# Reading a minibinder interface on a cyanobacterial oxidoreductase

The target is an SDR family oxidoreductase from Cyanophyceae, or possibly one domain of it: MFFTNRFALVTGSSRGIGRAIALKLAEQGVQVAAHYYQNQAAAHDTLLQIQQRGADGFVVQADVSQPEAIDRLFSQVQDKFGKLDIFVSNARPDLPLFYQSPLEMSLDHWRAAIDSQAQAFLLSVQKIAAQY

The starting design is a 92-residue minibinder: MHRLIILAFFFGLYGGVKLLDASLKEESRQKIVDKTIEVIQKADKVMKSKGLSEEEKLEEIQKLFAQFFSDVEEIVEEDAEESAFLRYSKDN

Predicted starting complex, target first:
Amino acid sequence: MFFTNRFALVTGSSRGIGRAIALKLAEQGVQVAAHYYQNQAAAHDTLLQIQQRGADGFVVQADVSQPEAIDRLFSQVQDKFGKLDIFVSNARPDLPLFYQSPLEMSLDHWRAAIDSQAQAFLLSVQKIAAQY
Amino acid sequence: MHRLIILAFFFGLYGGVKLLDASLKEESRQKIVDKTIEVIQKADKVMKSKGLSEEEKLEEIQKLFAQFFSDVEEIVEEDAEESAFLRYSKDN
């Protein structure tokens, strides 16, 4: 195991790249908080795969488009882990505009998509700085 | 002097973030994951270094992240070029 006594939060880790990062960190000895918004079953499967790799962790639900949910997310991670060493911001807010054709996306929708990801990252970093 | 390793992904900023992530080939996705683990491992080693000041650690970590984002950009660009070529070939 490369890591000893390390704790991570990977947002958007119920599927895709976020899931793969969470599982690889678990293989390296990191205890991982797996985040989801709507698909609890997929997040639970990620947790089982983390445990099969010899790590521990938990699942945590948050709508990262909501500032208060980000606040609660990091409070829950602090309560469970007591510290945080690695943060991977990968979640996109679950907005319908992320599923539109690029040819039909308005400029306002594009701006909202960028702003929502940047807002989630900014608020997360601010919460981390306040806690550590 | 605890330091938190922070990474952020802003995939698919061009007209459908979900679509770009979903369109990456599995090989490209795996390369990005491997690069992510690599940069986290290297950053952790720098943070544990006994011979570097806090300022020197920051500088080394900034270099690591710069290289990481350059590597990820290259992987995404190569994937997009390969996908465009394959679509062209199917149309002919």

A binder strand pairs with the target strand carrying F87 and S89, and the loop after it passes target Q117 and F121. A binder helix lies across target I21, K24 and L25, reaching toward F2, F3 and R6.

All structures and outcomes here come from computation, not measurement. Each round applies one or more swaps to the best design so far.

## The binder's loop and helix

Round 1. Is F11->L predicted to improve on the starting design? Prediction: no, they are roughly equal. Binder loop residue F11 only grazes target I17, N90 and Q117, and leucine still brushes the latter two. Binder L4 also loses some packing, at no evident cost.

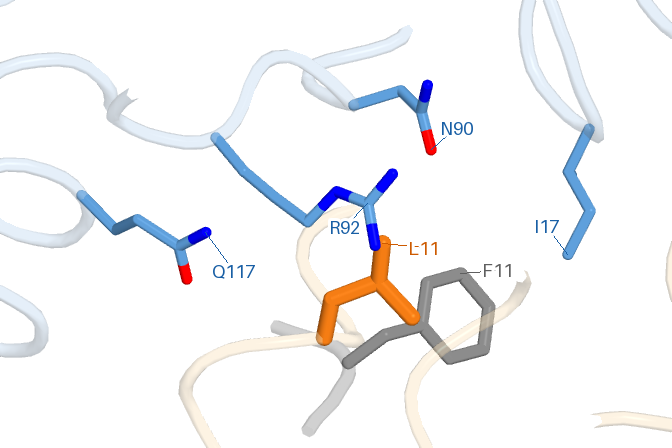
F11->L near target I17, N90, R92 and Q117, with the old side chain gray, the new one orange and target residues blue. The close-ups each come from a single predicted structure, whose polar contacts are dashed; the text follows the consensus of the predictions, so the two can differ.

Round 2. Which is predicted to bind more tightly, the V33->L variant or the best design so far? Prediction: the best design so far, by a wide margin. Binder V33 nestles against target A20, I21 and K24, whereas the variant cannot be placed reliably. Both side chains are hydrophobic, so leucine is probably too long or awkwardly shaped for this helix-to-helix contact.

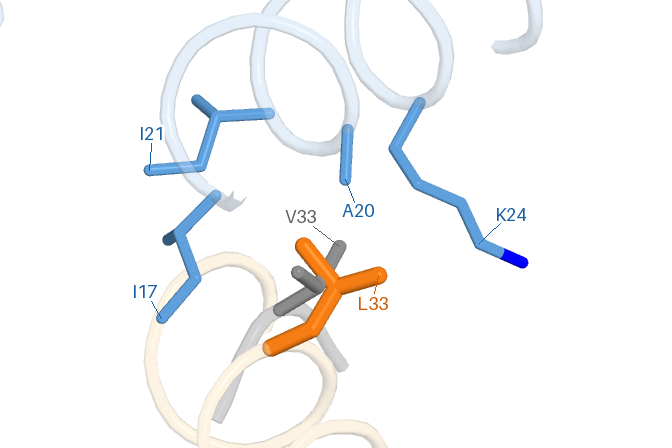
V33->L beside target I17, A20, I21 and K24.

Round 3. Could K18->T cost the binder some of its modelled grip? Prediction: no, the grip stays about the same. The binder's loop lysine sits near the similarly charged target R15, while neutral threonine just skims Q117. Any repulsion relieved seems minor.

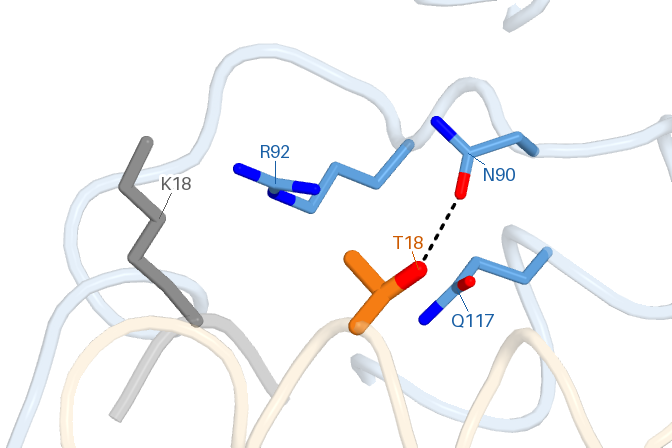
K18->T with target N90, R92 and Q117, the old binder overlaid on the new pose.

Round 4. Is L24->Y + D44->R + K45->F + K48->R expected to weaken the interaction? Prediction: yes, severely. No dependable pose emerges. Binder L24 originally grazes target I17, K45 rests on F2, and D44 forms a salt bridge with R6, which K48 also approaches. Arginines at 44 and 48 would crowd positive charge around target R6, a plausible but unisolated cause.

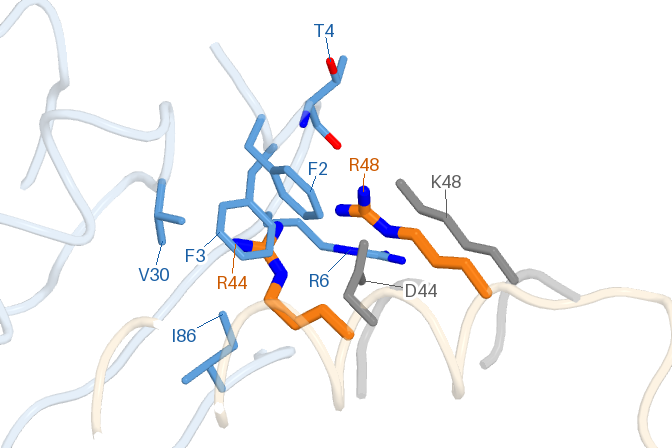
D44->R + K48->R near target F2, F3 and R6, the variant overlaid on the earlier pose.

## The paired strand and its surroundings

Round 5. Does F9->L give a predicted improvement? Prediction: no, it roughly ties. Binder F9 leans on target I21 and V88. Leucine leans on N90 instead, and binder I6 loses touch with target F87. The backbone hydrogen bond from position 9 to target S89 survives, which may explain the tolerance.

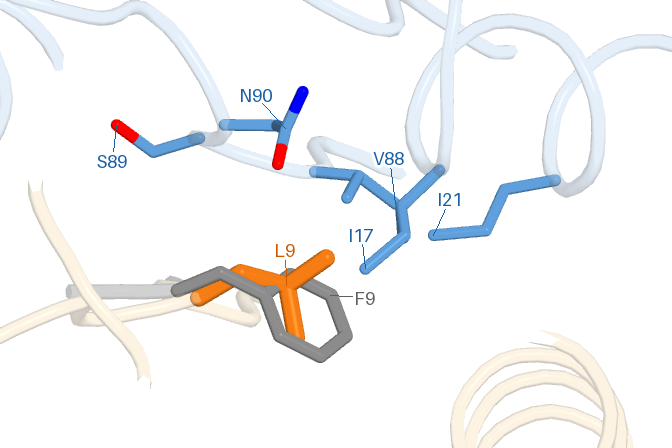
F9->L among target I21, V88, S89 and N90.

Round 6. Compare L7->Y + F9->W + V33->Q + I40->W with the best design so far: which has the tighter predicted binding? Prediction: the best design so far, easily. The variant finds no convincing placement. Binder L7 and F9 supply strand pairing, V33 meets target A20 and I21, and I40 sits against F3, L25 and I86. Every replacement is larger, so crowding is plausible, though no single swap can be blamed.

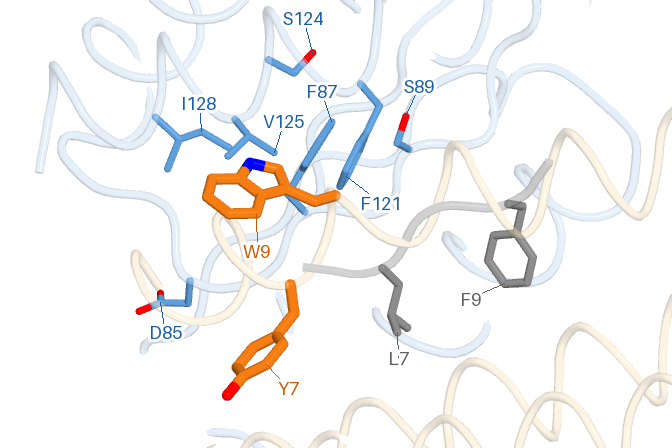
L7->Y + F9->W near target F87, S89 and F121, the variant overlaid on the earlier pose.

Round 7. Might H2->R + L4->V + Q30->E + V33->F loosen the computed grip? Prediction: yes, greatly. In the starting design, binder H2 hydrogen-bonds to target L84's backbone, L4 lies against L84, D85, I86 and I128, and Q30 hardly reaches K24. The variant's pose is uncertain. An oversized residue 33 would echo round 2, but the other swaps may contribute.

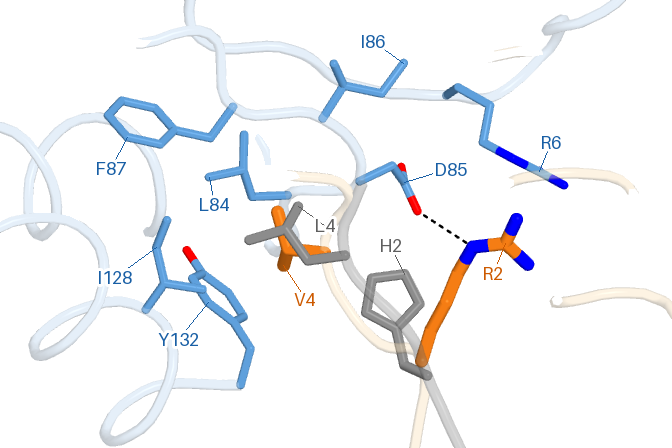
H2->R + L4->V near target L84, D85, I86 and I128.

Round 8. Does Y14->M + L19->E + V33->F + K45->R weaken the modelled interaction? Prediction: yes, sharply, leaving no trustworthy pose. Binder Y14 and L19 have little contact to lose, and arginine keeps the charge of K45, next to target F2. That makes the bulky ring at 33 the leading suspect, by inference only.

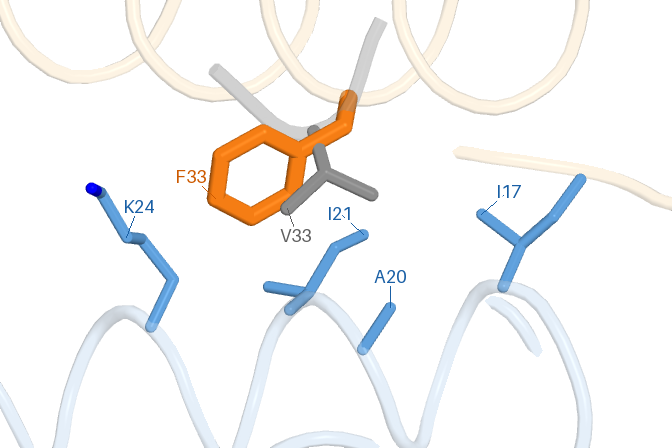
V33->F against target I17, A20, I21 and K24.

## The loop and the edges of the site

Round 9. Is F10->L a predicted step forward? Prediction: no, it comes out about level. Binder F10 covers target Q117, A118 and F121, while leucine makes no lasting contact. The contacts do not explain why this costs so little.

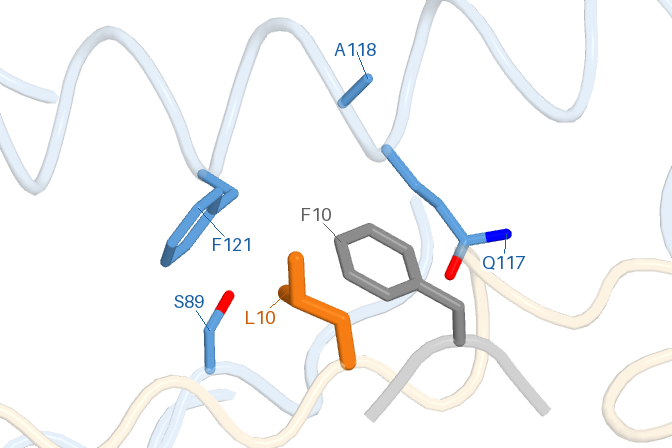
F10->L near target S89, Q117, A118 and F121.

Round 10. Which should bind more tightly in the model, H2->Q + L19->I + Q30->E + Q41->L or the best design so far? Prediction: the best design so far, by a long way. Leucine at binder position 41 still touches target F3, but gives up F2 and cannot reproduce glutamine's hydrogen bond to Q28. Binder position 2 loses its bond to target L84, while 19 and 30 remain marginal. Binder I5 and K45 also slip off target I86 and F2, respectively. The lost hydrogen bonds may matter, but neither is tested alone.

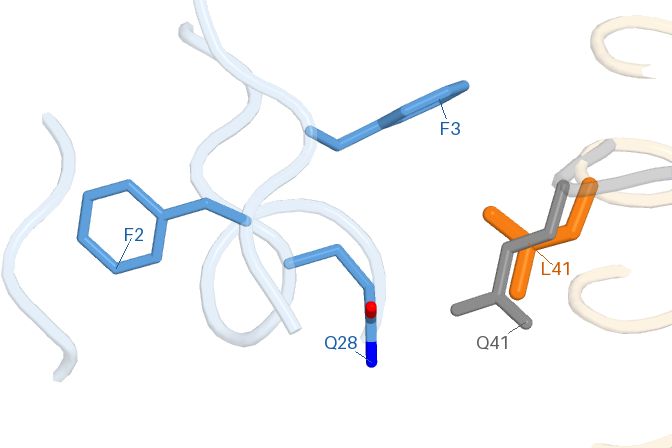
Q41->L beside target F2, F3 and Q28.

Round 11. Could L4->F + F9->L + Q30->L + T36->K reduce the predicted grip? Prediction: yes, drastically. The variant has no reliable pose. F9->L is tolerated alone and binder Q30 is peripheral. Suspicion therefore falls on the larger ring near target I86 and I128, or on the long, charged lysine where binder T36 meets hydrophobic target I21.

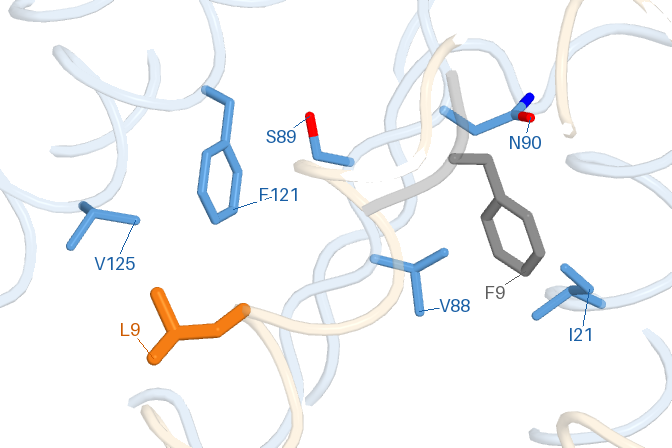
F9->L near target I21, V88, S89 and N90, the variant overlaid on the earlier pose.

Round 12. Is K18->G expected to weaken binding? Prediction: no, it is essentially unaffected. Glycine removes the binder's charge near target R15 and makes no persistent contact, while binder V17 gains one with target M105. As in round 3, the lysine appears dispensable.

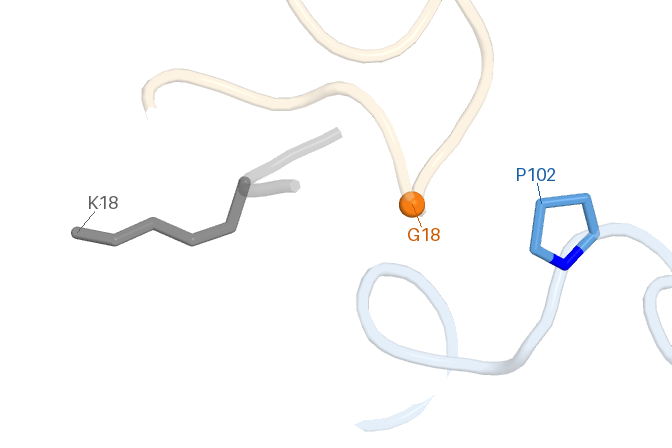
K18->G with target P102, the old binder overlaid on the new pose.

Round 13. Does L4->M + F10->I + F11->A + I40->W improve predicted binding? Prediction: no, it is a large step backward, with no credible pose. The swaps alter the binder's contact with target I128, strip rings from its loop and wedge tryptophan toward target F3, L25 and I86. I40->W also appears in round 6, consistent with limited room there, but is never isolated. The starting design remains the best so far.

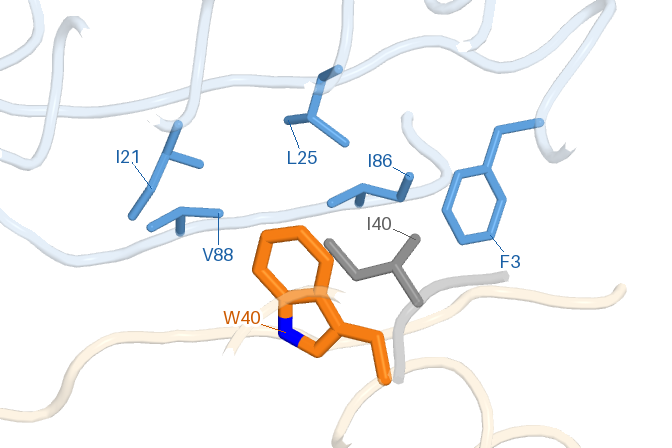
I40->W among target F3, I21, L25, I86 and V88.

## Around target I17 and I21

Round 14. Between the D21->E variant and the best design so far, which has the stronger predicted binding? Prediction: the variant. Binder loop residue 21 keeps its contact with target I17 and adds a salt bridge to R92. Glutamate's extra methylene probably brings the same negative charge within reach. This swap is carried forward.

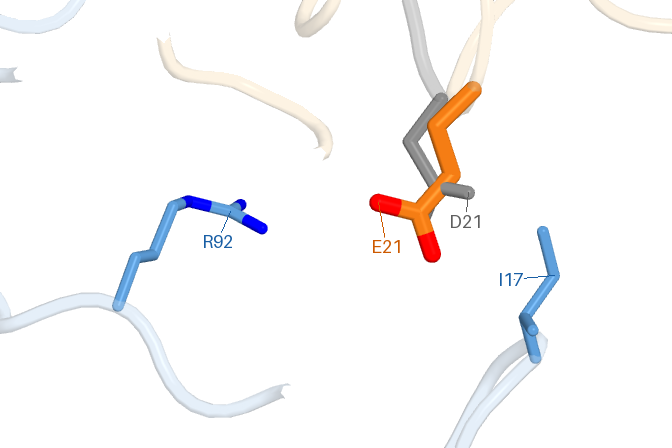
D21->E with target I17 and R92.

Round 15. Could L7->V + F11->Y + L13->F + A22->E cost some modelled grip? Prediction: no, the grip tightens. Binder V7 preserves the backbone pairing with target F87 and S89. Binder Y11 leaves target I17 to lie against N90 and R92, hydrogen-bonding to N90 and, through backbone, to Q117. Binder position 13 moves from target I114 to P102.

Binder E22 forms a salt bridge with target R92 and a hydrogen bond with Y99, where alanine had no stable contact. The new polar contacts plausibly outweigh binder I5's lost packing on target I86, but the credit cannot be divided. All four swaps are kept.

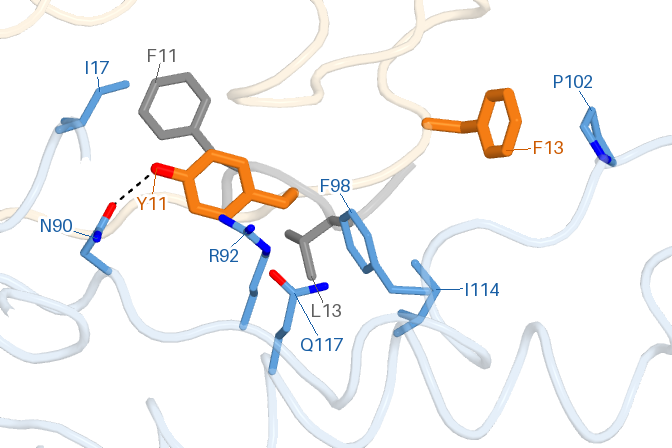
F11->Y + L13->F among target N90, R92, P102, I114 and Q117.

Round 16. Does Y11->W weaken the predicted interaction? Prediction: no, it changes little. The binder's tryptophan retains hydrogen bonding to target N90 and Q117, and packs against I17 in place of N90 and R92. The trade seems even, and tyrosine stays.

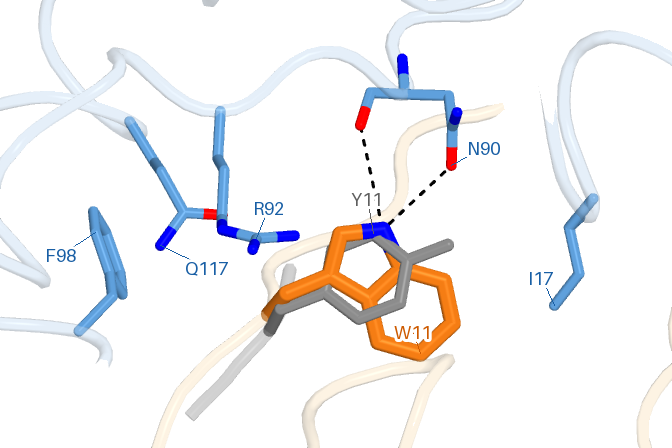
Y11->W near target I17, N90, R92 and Q117.

Round 17. Is T36->I predicted to improve on the best design so far? Prediction: no, it is much worse. Isoleucine still touches target I21, as the binder's threonine does, but binder F9 loses its packing on target I21, V88 and N90. The larger side chain may displace that ring. F9->L sheds some of this packing harmlessly, so the lost contacts are probably not the whole explanation.

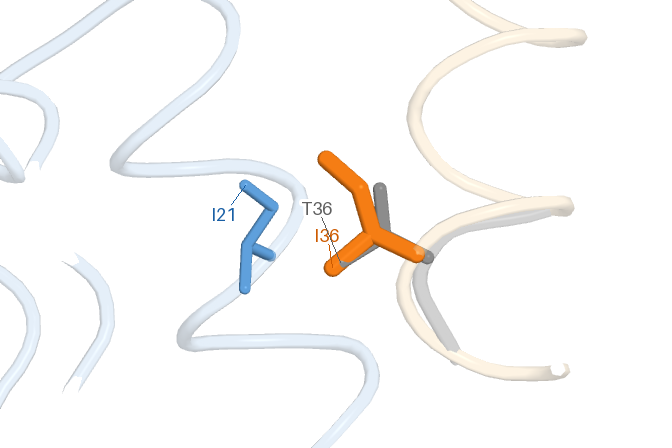
T36->I beside target I21.

## What this target wants

The best design overall carries L7->V + F11->Y + L13->F + D21->E + A22->E. It is predicted to bind better than the start, with a confidently modelled interface.

Its sequence is: MHRLIIVAFFYGFYGGVKLLEESLKEESRQKIVDKTIEVIQKADKVMKSKGLSEEEKLEEIQKLFAQFFSDVEEIVEEDAEESAFLRYSKDN

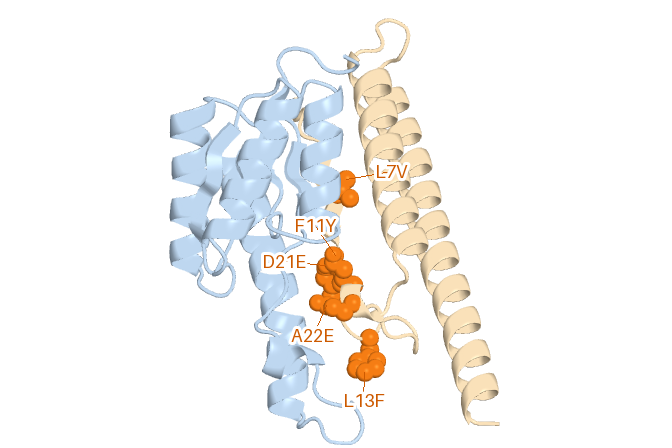
The final complex, with the target pale blue, the binder pale orange and side chains that differ from the start as orange spheres.

The predictions favor a binder whose residues 5, 7 and 9 pair through their backbone with target D85, F87 and S89, supported by hydrophobic side chains at 4, 6 and 9. On the helix, they favor compact V33 and T36 against target I21. Binder I40, Q41 and D44 are worth keeping for hydrophobic packing, a hydrogen bond to target Q28 and a salt bridge to R6, though that evidence comes from combined swaps.

In the binder loop, the predictions favor glutamate near target R92. In the final model E22 holds that salt bridge, while E21 lies against target G16 and I17 and hydrogen-bonds to I17's backbone. Tyrosine or tryptophan at binder position 11 can hydrogen-bond to target N90, and positions 10 and 18 tolerate the smaller residues tried.

Above all, the predictions argue against extra bulk at binder positions 33 and 36. More tentatively, they discourage tryptophan at 40 and added positive charge beside target R6.